The target is a GH25 family lysozyme from Allisonella, possibly a single domain of the protein: MRTVIDISKWNKGINFDLLKPNGVYGVIVRIGCGMTRDPMYTTFVSMLKKRKIPWGVYLYSMATTPDKARKEASQLVSMLSGQHPQLGVWLDIEDDSQFKSGMDTTAIASAFIVKCNQLGYNCGIYTSRGKCSNSLKNSIRPNALASYVKYWIAEYNSTCRFKSLFPSRTLTGWQYTDKKYIGTVKTDFSHWYE

The starting binder is a nanobody of 120 residues: DVQLVESGGGLVQPGGSLRLSCAASGDSSLFVSTGWYRQAPGKQRELVATIYMGGDTDYADSVKGRFTISRDNAKNTVYLQMNSLRPEDTAVYYCNAKEKESTGSSVNYWGQGTLVTVSS

A model of the two together, with the target as the first chain:
Amino acid sequence: MRTVIDISKWNKGINFDLLKPNGVYGVIVRIGCGMTRDPMYTTFVSMLKKRKIPWGVYLYSMATTPDKARKEASQLVSMLSGQHPQLGVWLDIEDDSQFKSGMDTTAIASAFIVKCNQLGYNCGIYTSRGKCSNSLKNSIRPNALASYVKYWIAEYNSTCRFKSLFPSRTLTGWQYTDKKYIGTVKTDFSHWYE
Amino acid sequence: DVQLVESGGGLVQPGGSLRLSCAASGDSSLFVSTGWYRQAPGKQRELVATIYMGGDTDYADSVKGRFTISRDNAKNTVYLQMNSLRPEDTAVYYCNAKEKESTGSSVNYWGQGTLVTVSS
């Protein structure tokens, strides 16, 4: 079990020399939000590469239709510029607009993931455990998604219930807190199982 | 260090039109929504219209069919076209923009407001 953190422009003061001493194995960097690149993405990746720290990316999705999700996936792959991060590529699907009554949230996620796969990237899902269900249309339904999809799940508790609720699906990461620090910079901490 | 500057307010007769502008100074590239609120004297601030990063729009029932929100990304500006203005549209109009933190929490930016007065 390894420690992974995630960072974005909101963590721009983070001291990369404190990562290894604090037991951080790797870092997932926000590459963008919707169609827009995170302004710290390139800098953060450069800093991680210089220190040979494994890195991944996530995109905060704003897509409310499958077509918009495909456009976001294409943008994500374009921003990667041919790179294949060691910790993978992650769809962050958690925005309230994507979970309103009447939304088919899994169809949006599937469109994103399938587009990434067509472009050469296996894409995992980041979301909260409470946004997953077996039946609700406006939820992530893991058993309706492709079998290769891996899961990075937020649940700020003593345990993560994702694996017990969806035993046939791969839990790659459990984000267990957003209240820990690297130096003076607060960031999100995950247990990483790969 | 994001600032929102509204313009285009003024005095107009009932049935008239105005176009409000909200220009962002600083990095607006990650705004997930930009919108207009208004506050009449003695009343609470109310949502008028919102445009989302993906282009979807939302309107208060009281302005549907009369007001149109739009965005010019090249000018970093959001517009509110107000047609068929009524005395009850009289208010200070505020621009609001939202951004998402890594945790999904919203950060809000507000302009100082522009006065619209509709009277004969």

The site combines strand residues such as Arg30 and Tyr60 with loops bearing Lys9, Trp10, Met62 and Asp95, and a helix bearing Lys68. At the start, the binder's CDR1 lies against the target's Thr36, Pro39 and Met62, its CDR2 meets Cys33 and Lys68, and its CDR3 gathers around Trp10. Numbering is sequential along each chain and follows no antibody scheme. Every structure and binding outcome here is computed, and none is measured. Each variant is built on and compared with the incumbent, the best design so far.

The binder's Tyr109, at the end of CDR3, only grazes the target's Trp10. If we put glycine in place of Tyr109, is the binder predicted to hold on any differently?

Result: Yes, its predicted hold loosens, and the starting design stays. Gly109 makes no steady contact. Elsewhere, the binder's Thr103 reaches the target's Tyr126 and Gln175, and its Asp58 pairs with the target's Lys100, but the binder's own Lys100 loses its salt bridge to Asp95. Such scattered changes suggest that the tyrosine helps position the loop.

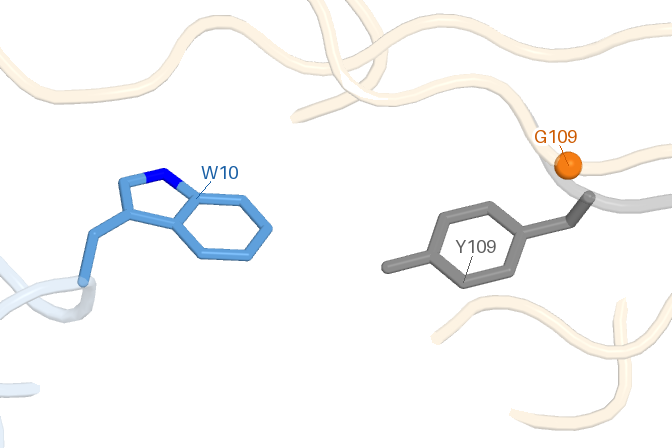
Glycine in place of Tyr109 beside the target's Trp10, with the old side chain gray, the new one orange and target residues blue. Each close-up shows one of several predicted models, with close polar atoms joined by dashes; the discussion ignores those that don't recur across predictions.

The binder's Thr103, in CDR3, lightly brushes the target's Glu94, Asp178 and Asp188. What happens to predicted binding with glutamate in place of Thr103?

Result: It improves, and this variant becomes the incumbent. Glu103 packs against the target's Ala154, though it sits near the like charge of Glu94. The binder's Tyr52 now meets Met62, its Asp58 pairs with the target's Lys100, and its own Lys100 switches from Asp95 to Glu94. The longer reach and these new contacts probably outweigh the repulsion.

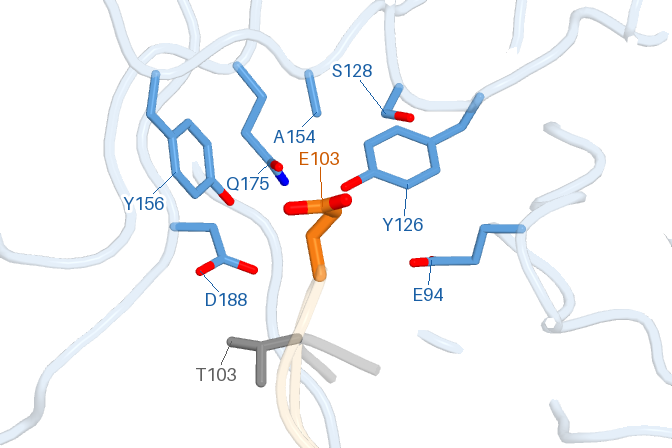
Glutamate in place of Thr103, with the target's Glu94, Tyr126, Ala154 and their neighbors.

In CDR1, the binder's Val32 rests on the target's Met62. Is predicted binding lost with threonine in place of Val32?

Result: No, it is preserved, and the incumbent stays. Thr32 rests on Met62 too. Threonine has nearly the shape of valine, which seems to be enough for this contact.

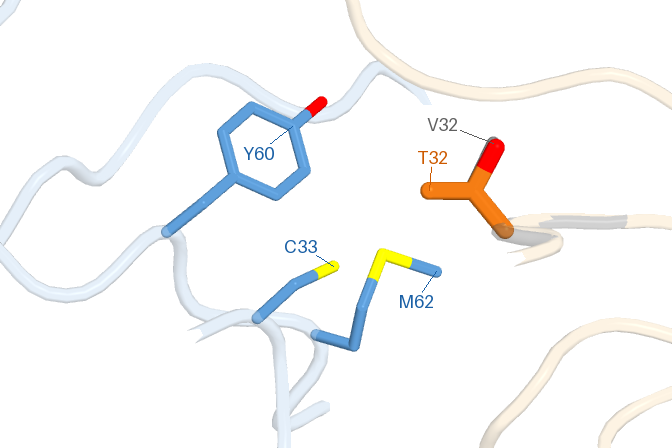
Threonine in place of Val32, with the target's Cys33, Tyr60 and Met62.

The incumbent still carries Tyr109, with its glancing touch on the target's Trp10. If we put proline in place of Tyr109, does the modelled hold change?

Result: Yes, it falls sharply, and the variant is dropped. No reliable bound arrangement emerges, so contacts cannot explain the loss. Proline restricts the backbone where glycine loosens it, and both remove the ring, so tyrosine may be supporting the base of CDR3.

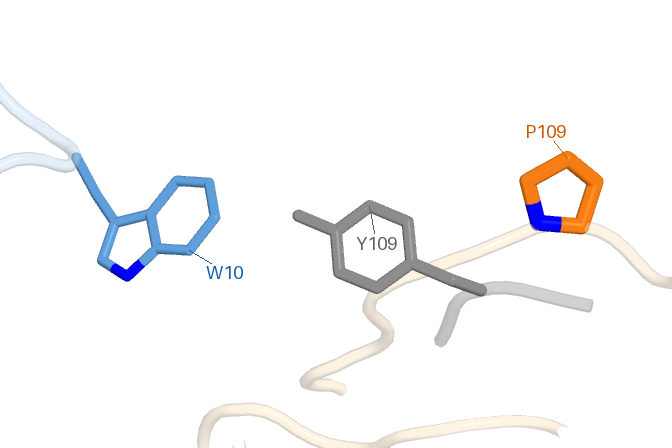
Proline in place of Tyr109, laid onto the incumbent's pose beside the target's Trp10.

The binder's Glu99, in CDR3, forms a salt bridge with the target's Lys9 and lies against Trp10. What happens to computed binding with tryptophan in place of Glu99?

Result: It gets much weaker, so Glu99 stays. The variant cannot be placed on the target with confidence. Tryptophan offers Lys9 no opposite charge, and its bulk may crowd the space beside Trp10.

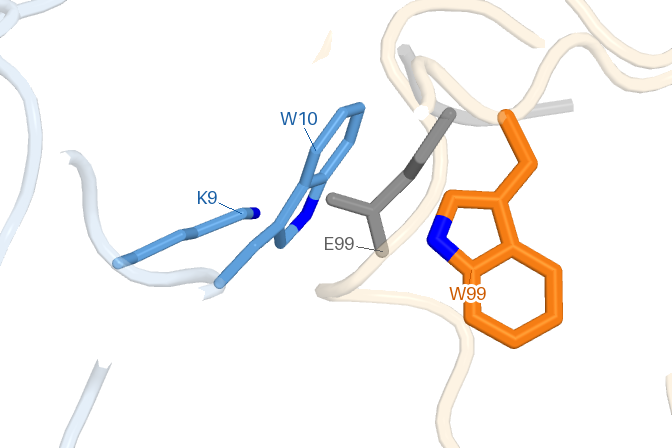
Tryptophan in place of Glu99, with the target's Lys9 and Trp10.

The binder's Val32 touches the target's Met62, while its Glu101, in CDR3, leans on Trp10. Is predicted binding lost with isoleucine in place of Val32 together with lysine in place of Glu101?

Result: No, predicted binding gains, and both substitutions enter the incumbent. Ile32 keeps Met62 and also reaches the target's Tyr60, while Lys101 still leans on Trp10. The extra carbon may fill a hydrophobic gap, and lysine may suit the site's acidic residues, but neither substitution can be credited alone.

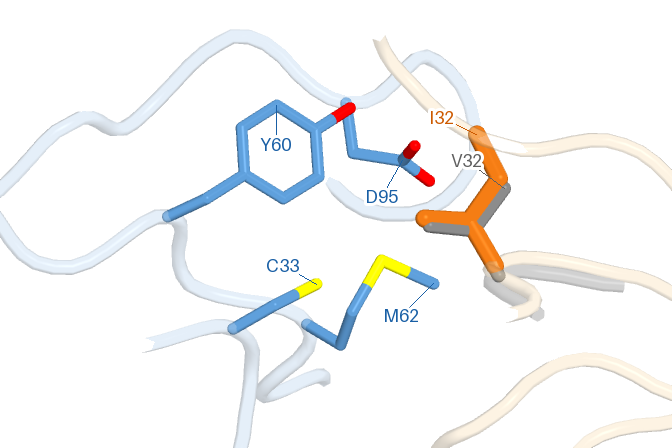
Isoleucine in place of Val32, with the target's Cys33, Tyr60, Met62 and Asp95.

In CDR2, the backbone of the binder's Gly54 hydrogen-bonds to the target's Lys68. If we put lysine in place of Gly54, is the binder expected to hold on any differently?

Result: Yes, its predicted hold is far weaker, and Gly54 stays. Lys54 lies against the target's Thr64, and the bond to Lys68 is gone. The binder's Ile32, Tyr52 and Met53 also lose their packing with Tyr60, Met62 and Cys33, respectively. A long, positive side chain near Lys68 probably pushes this face of the binder away.

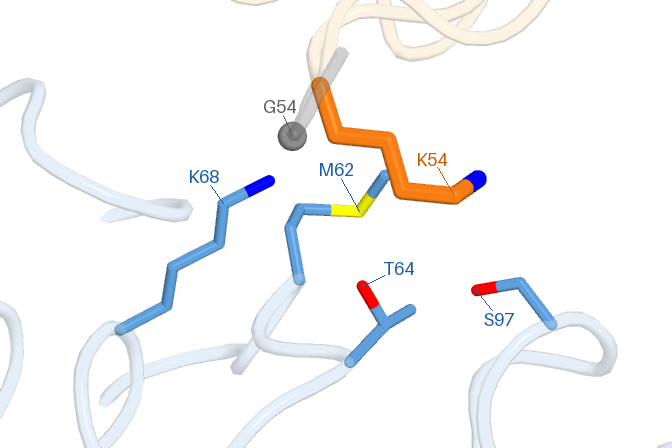
Lysine in place of Gly54, with the target's Met62, Thr64, Lys68 and Ser97.

The binder's Leu30, in CDR1, nestles against the target's Thr36 and Pro39. What happens to predicted binding with glutamate in place of Leu30?

Result: It gets much weaker, and the incumbent stands. Glu30 forms salt bridges with the target's Lys9 and Arg30, but leaves Thr36 and Pro39 and approaches the negative Asp38. The binder's Lys100 loses its backbone bond to Arg30, and Ile32 and Tyr52 come off Tyr60 and Met62. The new charge pairs apparently cannot repay the lost packing.

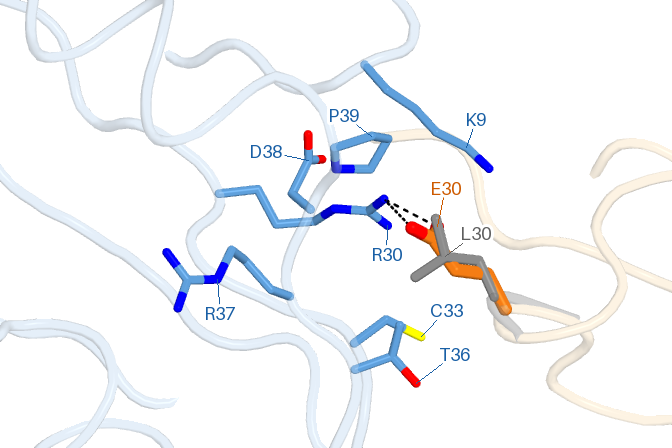
Glutamate in place of Leu30, with target residues including Lys9, Arg30, Thr36, Asp38 and Pro39.

The binder's Glu103 sits close to the target's equally negative Glu94. Is computed binding lost with tyrosine in place of Glu103?

Result: No, computed binding strengthens, and this variant is the new incumbent. Tyr103 packs against the target's Ser128, Ala154 and Tyr156. It probably keeps the reach that threonine lacked, while replacing an awkward charge with a broad aromatic face.

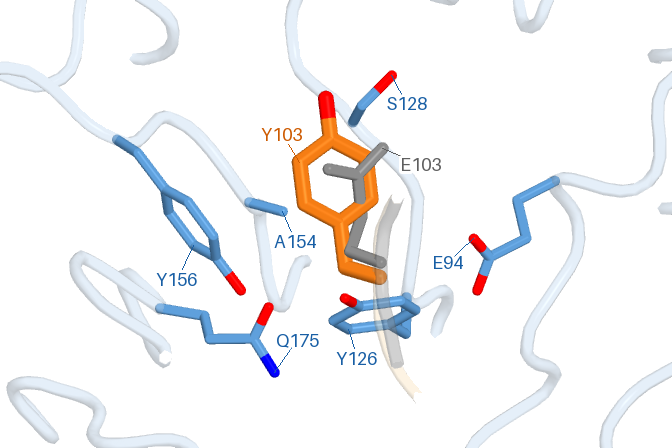
Tyrosine in place of Glu103, with target residues including Glu94, Ser128, Ala154 and Tyr156.

The binder's Leu30 lies on the target's Thr36 and Pro39, and its Glu99 meets Lys9 and Trp10. If we combine lysine in place of Leu30 with tryptophan in place of Glu99, does the predicted hold change?

Result: Yes, it drops steeply, and neither substitution is kept. The prediction settles on no dependable complex. Trp99 did the same by itself earlier, so this variant says little about Lys30.

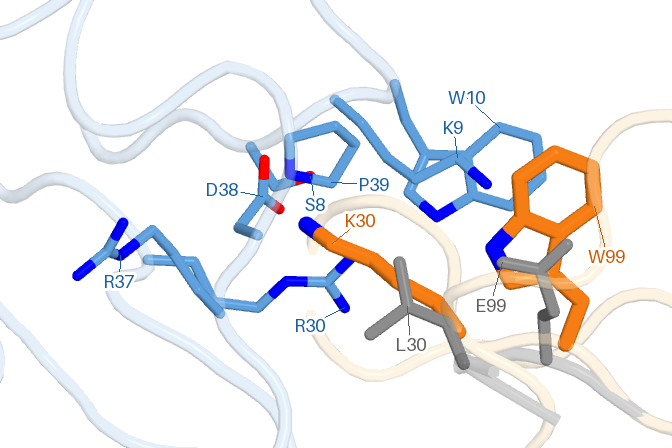
Lysine in place of Leu30 and tryptophan in place of Glu99, laid onto the incumbent's pose near the target's Lys9, Trp10, Arg30 and Pro39.

The binder's Ser102, in CDR3, just skims the target's Asp178 and Asp188. What happens to modelled binding with glycine in place of Ser102?

Result: It is roughly unchanged, so the incumbent stays. Gly102 has no lasting contact with the target, which suggests that the serine side chain contributes little.

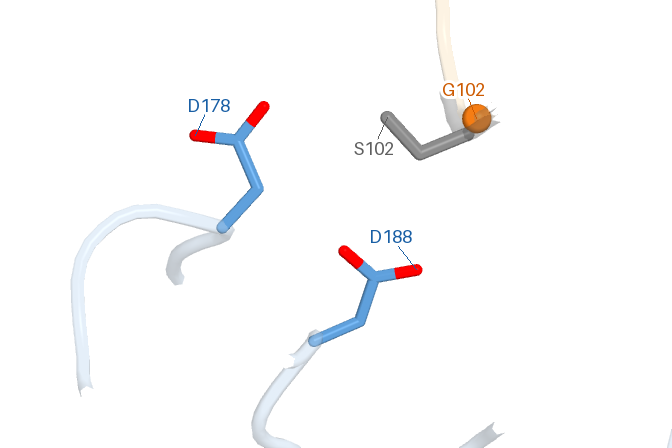
Glycine in place of Ser102, with the target's Asp178 and Asp188.

Further along CDR3, the binder's Val107 presses against the target's Trp10. Is predicted binding lost with glycine in place of Val107?

Result: Yes, predicted binding declines, and Val107 stays. Gly107 no longer keeps contact with the target. Removing the side chain probably uncovers part of the tryptophan ring and lets the loop move more freely.

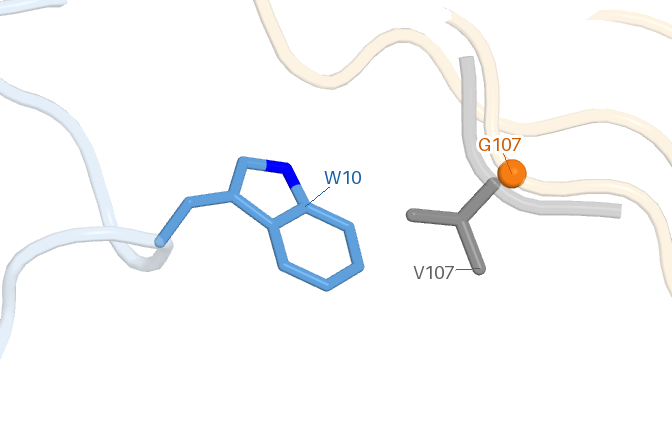
Glycine in place of Val107, beside the target's Trp10.

If we instead put proline in place of Val107, at that same contact with the target's Trp10, is the binder predicted to hold on any differently?

Result: Yes, its predicted hold slackens, and the incumbent remains. Pro107 still touches Trp10, but the loop's contacts shift. The binder's Ser102 hydrogen-bonds to the target's Ser8 and Asn11, and Tyr103 bonds to the backbone of Trp10 while leaving Ser128 and Ala154. The binder's Ile32 also loses Tyr60. Valine thus seems to supply both a nonpolar contact and a suitable backbone shape.

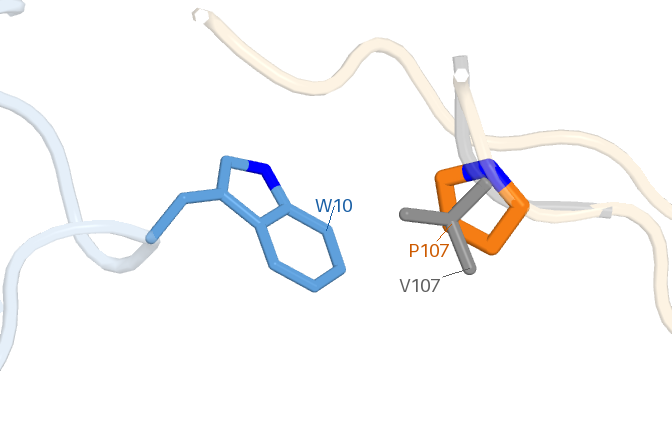
Proline in place of Val107, beside the target's Trp10.

In CDR1, the binder's Ser29 hydrogen-bonds through its backbone to the target's Thr36. What happens to predicted binding with arginine in place of Ser29?

Result: Very little changes, and Ser29 is retained. Arg29 keeps the bond and adds some packing against Thr36. A contact made by the backbone can plausibly tolerate quite different side chains.

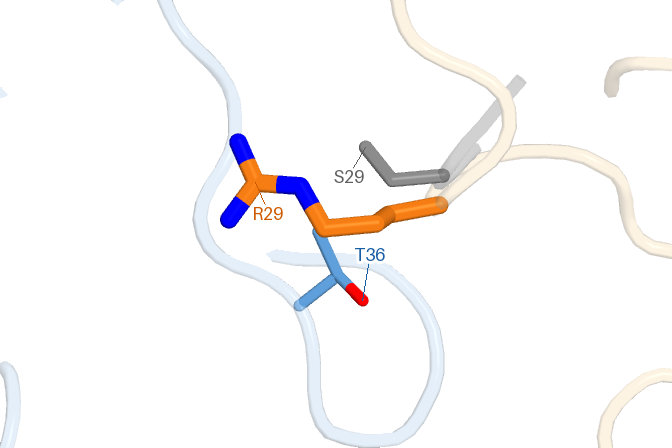
Arginine in place of Ser29, beside the target's Thr36.

In CDR3, the binder's Lys101 leans on the target's Trp10, and its Gly104 is only faintly in touch with Glu94. Is computed binding lost with isoleucine in place of Lys101 together with serine in place of Gly104?

Result: No, it is about the same, and the incumbent stays. Ile101 still lies on Trp10, and Ser104 hydrogen-bonds to the target's Asp178. The substitutions may each be neutral, or their effects may cancel.

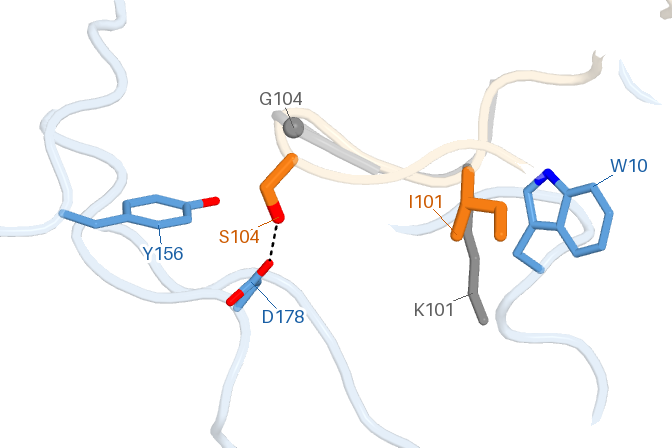
Isoleucine in place of Lys101 and serine in place of Gly104, with the target's Trp10, Tyr156 and Asp178.

The best design overall carries isoleucine in place of Val32, lysine in place of Glu101 and tyrosine in place of Thr103. Its interface is modelled with confidence, and it is predicted to bind far better than the starting design.

Its sequence is: DVQLVESGGGLVQPGGSLRLSCAASGDSSLFISTGWYRQAPGKQRELVATIYMGGDTDYADSVKGRFTISRDNAKNTVYLQMNSLRPEDTAVYYCNAKEKKSYGSSVNYWGQGTLVTVSS

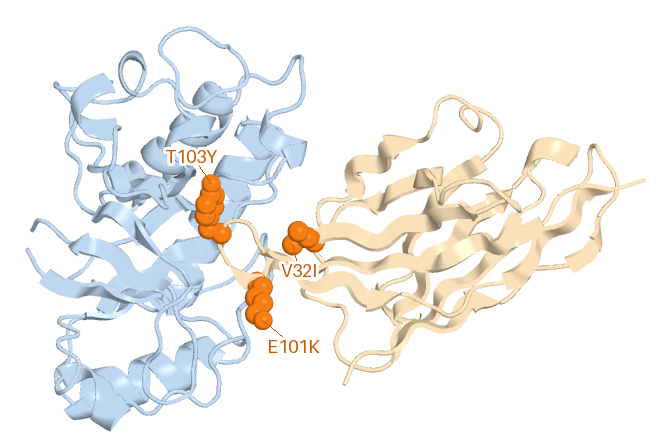
The whole final complex, with the target pale blue, the binder pale orange and the side chains that differ from the start as orange spheres.

Against this target, the predictions favor a CDR3 gathered around Trp10. On the binder, that means Glu99 to pair with the target's Lys9, Val107 against the tryptophan ring, and Lys100 to bond through its backbone to Trp10 and Arg30 while pairing with Glu94. Position 103 does best with tyrosine, spread across the target's Ser128, Ala154 and Tyr156.

In CDR1 and CDR2, the predictions favor nonpolar packing, with Leu30 on the target's Thr36 and Pro39, and Ile32, Tyr52 and Met53 around Met62. Glycine suits binder position 54, while the binder's Asp56 and Asp58 pair with the target's Lys68 and Lys100. Binder positions 29, 101, 102 and 104 appear more forgiving.

The predictions argue against glutamate at binder position 30, lysine at 54, tryptophan at 99, and glycine or proline at 107 or 109. They also give no reward for new salt bridges or hydrogen bonds that come at the cost of established packing.